Fitting a nanobody to L-rhamnose mutarotase

A lone tryptophan sits in a loop at this site on bacterial L-rhamnose mutarotase, in the company of several phenylalanines and a helical stretch that mixes greasy and polar side chains. The binder is a 118-residue nanobody with three binding loops, CDR1 to CDR3. Nothing here is measured: the structures and binding effects are a prediction model's guesses, presumably sensible ones.

Target sequence: MERVCFTLHVKLDRLDEYVEDHKNVWSEVLEALTRSGWHNYSLFLNRKDGCLITYCEVDDFQKAMDAIAQEEASLRWQAKMVDYFVPVAGKKPADAFERFVEVFHLQ

Starting nanobody: EVQLVESGGRLVRTGGSLRLSCAASGSTSGIHYVGWFRQAPGKEREVVALISVSGDSAWHADFVKGRFTISRDNAKNTVYLQMNSLKPEDTAVYYCAALTAFGEPQYWGQGTQVTVSS

Numbering runs sequentially along each chain, without an antibody scheme. Each candidate is made from, and compared with, the best design so far, called the template.

Q: What does S52R do in CDR2?

A: The model finds binding about as likely as before. Ser52 only grazes the target's Ala69, whereas arginine lies against Gln70 and hydrogen-bonds to the backbone of both. The extra bonds bring no clear benefit, so serine stays.

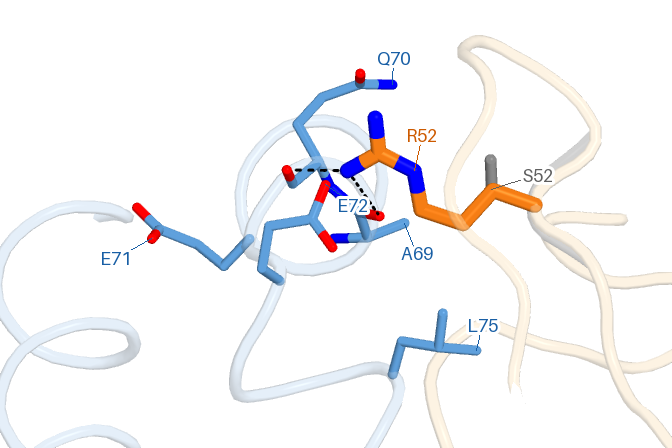
S52R is shown with the old side chain in gray, the new one in orange, and target residues, including Ala69 and Gln70, in blue. In every panel, a dashed line is a polar contact in that particular model; only those that persist from model to model count as bonds in the text.

Q: How does F102R fare in CDR3?

A: This candidate is far less likely to bind, by the model. Phe102 nestles against the target's Phe6, Trp38 and Phe61, while the arginine version cannot be placed reliably. A charge probably suits this aromatic cluster poorly, and the template keeps phenylalanine.

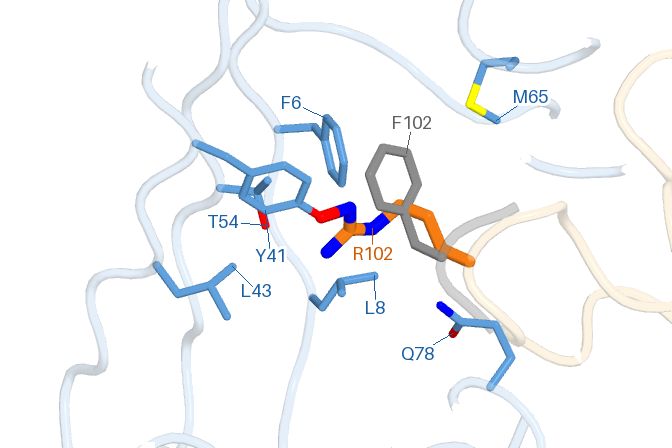
F102R is shown with target residues Phe6, Leu8, Tyr41 and Met65.

Q: What about Y107D, further along CDR3?

A: Predicted binding hardly moves. Tyr107 only brushes the target's Pro93 and Ala94, and aspartate finds no lasting partner, so there seems little to lose. Tyrosine remains.

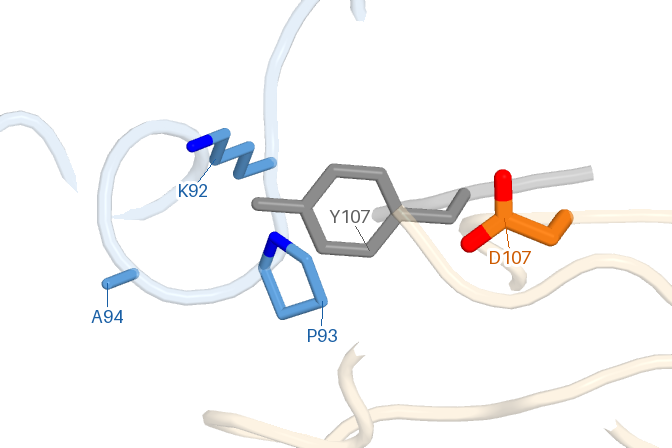
Y107D appears beside target residues Lys92, Pro93 and Ala94.

Q: What happens with E104V in CDR3?

A: Binding becomes more likely, by the model. Both side chains touch the target's Leu8, but valine is plausibly the better neighbor for a greasy leucine. Elsewhere, the binder's Phe102 gains target Met65, while its Leu99 loses target Val82. E104V joins the template.

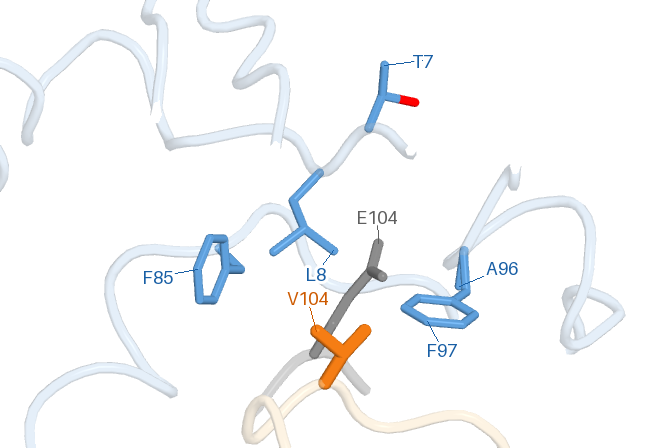
E104V is drawn with target residues Leu8, Phe85 and Phe97.

Q: Does L99I in CDR3 make a difference?

A: The modelled chance of binding is much the same. Isoleucine firms up the contact with target Val82, but other contacts come and go, including a lost salt bridge between binder Glu44 and target Lys11. Leucine stays.

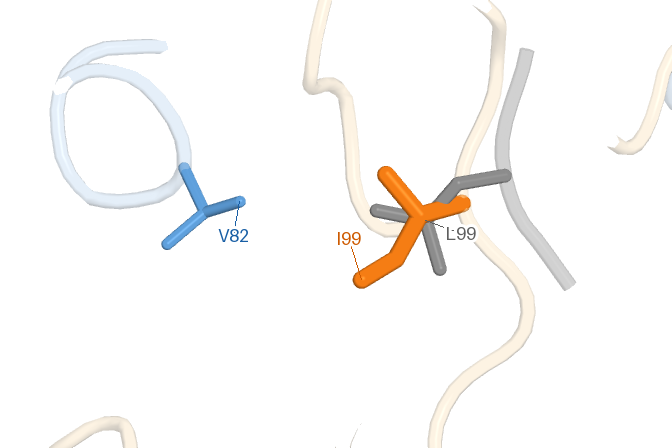
L99I is shown next to the target's Val82.

Q: What follows from Y33K in CDR1?

A: The model makes binding far less likely. Tyr33 rests against the target's helical Ala69, Leu75 and Gln78, and lysine loses Ala69. A broad ring probably covers this surface better than a flexible, charged chain, and tyrosine is retained.

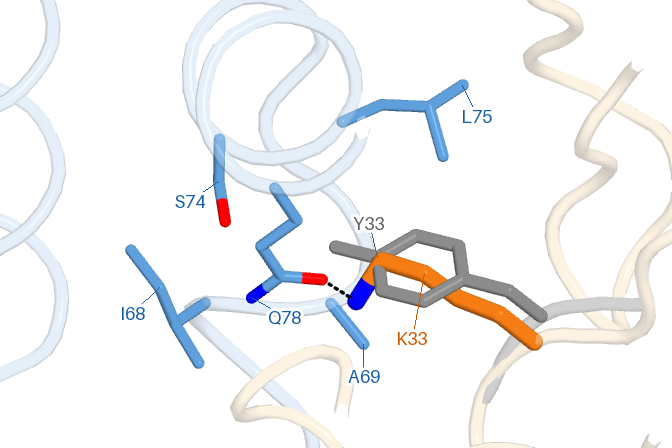
Y33K appears with target residues Ala69, Leu75 and Gln78.

Q: How does W59L play out in CDR2?

A: It is predicted to be less likely to bind. Leucine reaches the same target residues as tryptophan, Leu75, Arg76 and Ala79, so those partners alone do not explain the drop. A flat aromatic face may cover them more fully. Trp59 stays.

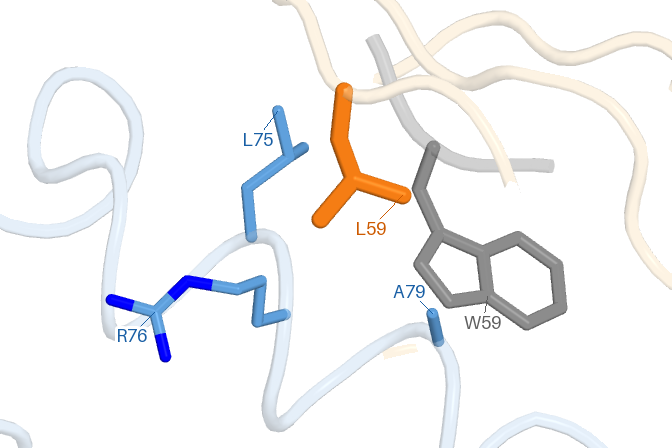
W59L is drawn beside target residues Leu75, Arg76 and Ala79.

Q: And A101E in CDR3?

A: The predicted likelihood of binding falls. Alanine and glutamate both touch the target's Met65, so the cost may come from putting a charge against that nonpolar side chain. The replacement is dropped.

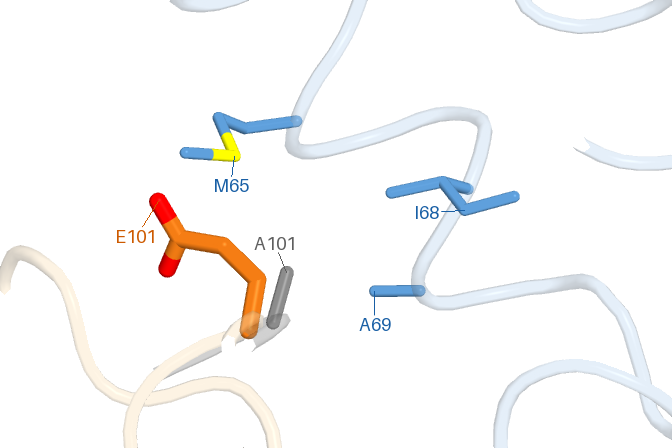
A101E is shown with target residues Met65, Ile68 and Ala69.

Q: What does S57L do in CDR2?

A: By the model, this candidate is more likely to bind. Serine skims the target's Glu72 and Leu75, while leucine lies along Gln70, Glu71 and Glu72. Even polar residues have nonpolar carbons, which leucine probably covers. Although binder Val104 loses touch with target Leu8, S57L enters the template.

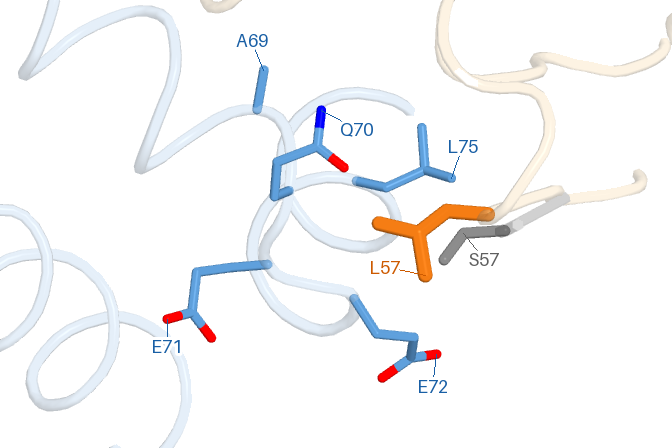
S57L appears alongside target residues Gln70, Glu71 and Glu72.

Q: What if that position changes again, with L57I?

A: The model sees little difference. Isoleucine keeps the target's Gln70 and trades the two glutamates for Leu75, suggesting that either bulky hydrophobic shape serves. The template keeps leucine.

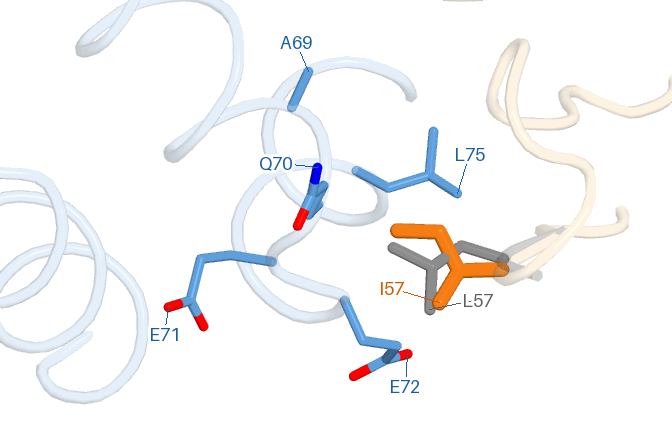
L57I is shown with target residues Gln70, Glu72 and Leu75.

Q: How does the CDR2 pair S54R+L57A fare?

A: Together they leave the nanobody less likely to bind in the model. Arg54 makes fuller contact with target Gln70 than serine does, but Ala57 gives up Gln70 and Glu71, holding only Glu72. Lost bulk at 57 is a plausible cause, though the pair cannot isolate it. Neither is kept.

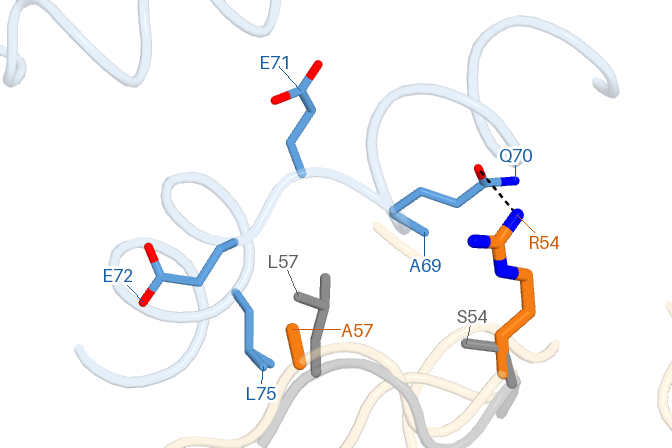
S54R+L57A is drawn with target residues Gln70, Glu71 and Glu72.

Q: What comes of Y33I+L50V, spanning CDR1 and CDR2?

A: Binding is far less likely, the model predicts. Both smaller side chains still meet the target's Leu75, but position 33 loses Ala69 and Gln78, and position 50 loses Ala79. The binder's Trp59 also parts from Leu75, and its Pro105 from Val82. The fit across the helical surface seems to loosen, and the template stands.

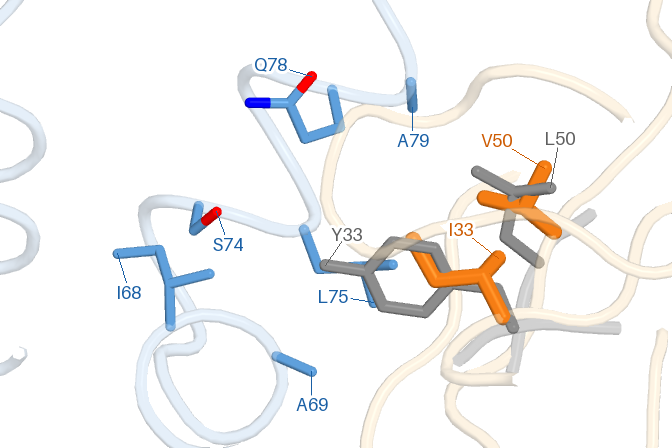
Y33I+L50V appears with target residues Ala69, Leu75, Gln78 and Ala79.

Q: What is the effect of P105I in CDR3?

A: The computed prospects stay about level. Isoleucine preserves proline's contact with target Val82 and adds a hydrogen bond between its backbone and that of Val88. The contacts do not explain why this brings no gain. Proline remains.

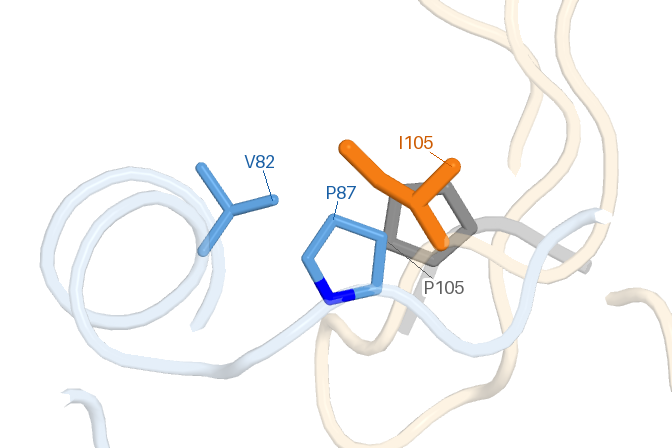
P105I is shown near target residues Val82 and Pro87.

Q: And Q106D, one position along?

A: This candidate is about as likely to bind as the template, by the model. Glutamine and aspartate both lie against the target's Pro93 and Ala96, so the charge appears tolerated here. It is not carried forward.

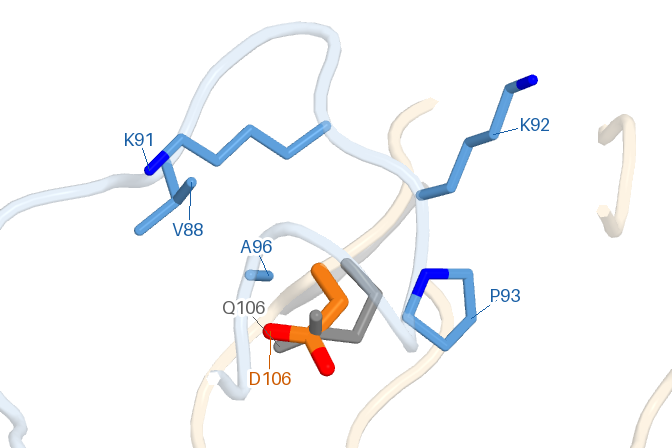
Q106D is drawn beside target residues Lys92, Pro93 and Ala96.

Q: What does A101V+Q106L do in CDR3?

A: The pair raises the predicted likelihood of binding. Valine keeps alanine's contact with target Met65 and extends to Ile68 and Ala69. Leu106 gives up glutamine's hold on Pro93 and Ala96, only grazing Val88 and Pro93. Better filling at 101 is a tempting explanation, but neither replacement is tested alone. Both join the template.

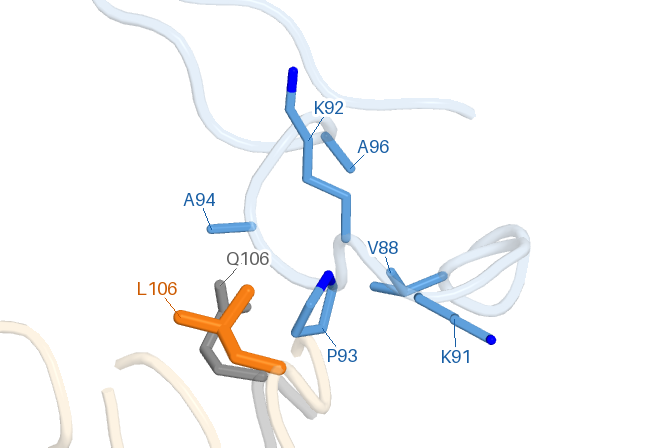
Q106L is shown with target residues Val88, Pro93 and Ala96.

Q: How about W59I+F102L, in CDR2 and CDR3?

A: The model rates this candidate less likely to bind. Ile59 loses the target's Leu75, while Leu102 keeps Phe6 and Phe97 but no longer reaches Trp38, Phe61 or Met65. Removing either ring could contribute, and both rings stay in the template.

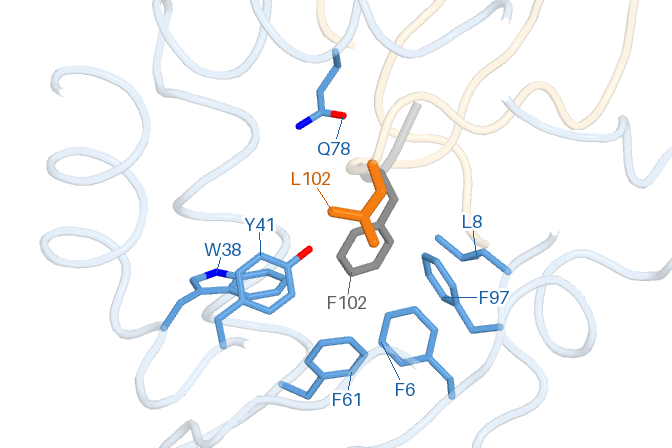
F102L appears among target residues Phe6, Trp38, Phe61 and Phe97.

Q: What happens with W59Y in CDR2?

A: Predicted binding is essentially unchanged. Tyrosine meets the target's Leu75, Arg76 and Ala79, as tryptophan does. Given leucine's poorer showing, this suggests that an aromatic ring is what matters here. Tryptophan stays.

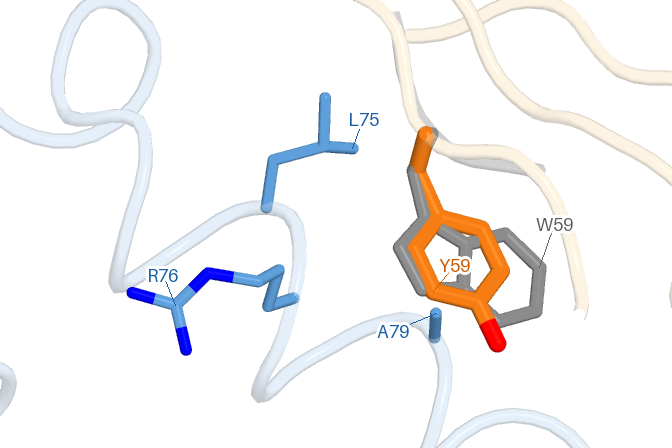
W59Y is drawn with target residues Leu75, Arg76 and Ala79.

The best design overall carries S57L+A101V+E104V+Q106L. By the model, it is far more likely to bind than the starting nanobody, and its interface is predicted with confidence.

Final nanobody: EVQLVESGGRLVRTGGSLRLSCAASGSTSGIHYVGWFRQAPGKEREVVALISVSGDLAWHADFVKGRFTISRDNAKNTVYLQMNSLKPEDTAVYYCAALTVFGVPLYWGQGTQVTVSS

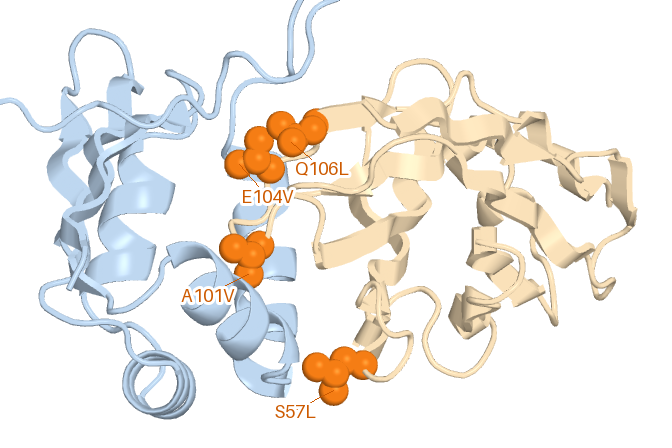
The whole final complex shows the target in pale blue and the binder in pale orange, with the side chains of S57L+A101V+E104V+Q106L as orange spheres.

For this target, the predictions favor aromatic anchors with hydrophobic support. The binder's Phe102 fills the cluster around target Trp38, its Tyr33 spans target Ala69, Leu75 and Gln78, and tryptophan or tyrosine at 59 covers target Leu75, Arg76 and Ala79. Around these anchors, the model prefers leucine or isoleucine at binder position 57, valine at 104, and valine at 101 in combination with leucine at 106.

The predictions argue against the charges tried at binder positions 33, 101 and 102, against keeping glutamate at 104, and against trading the anchoring rings for smaller aliphatic side chains. Extra hydrogen bonds from positions 52 and 105 bring no clear predicted gain, so close nonpolar coverage looks like the first thing to offer this site.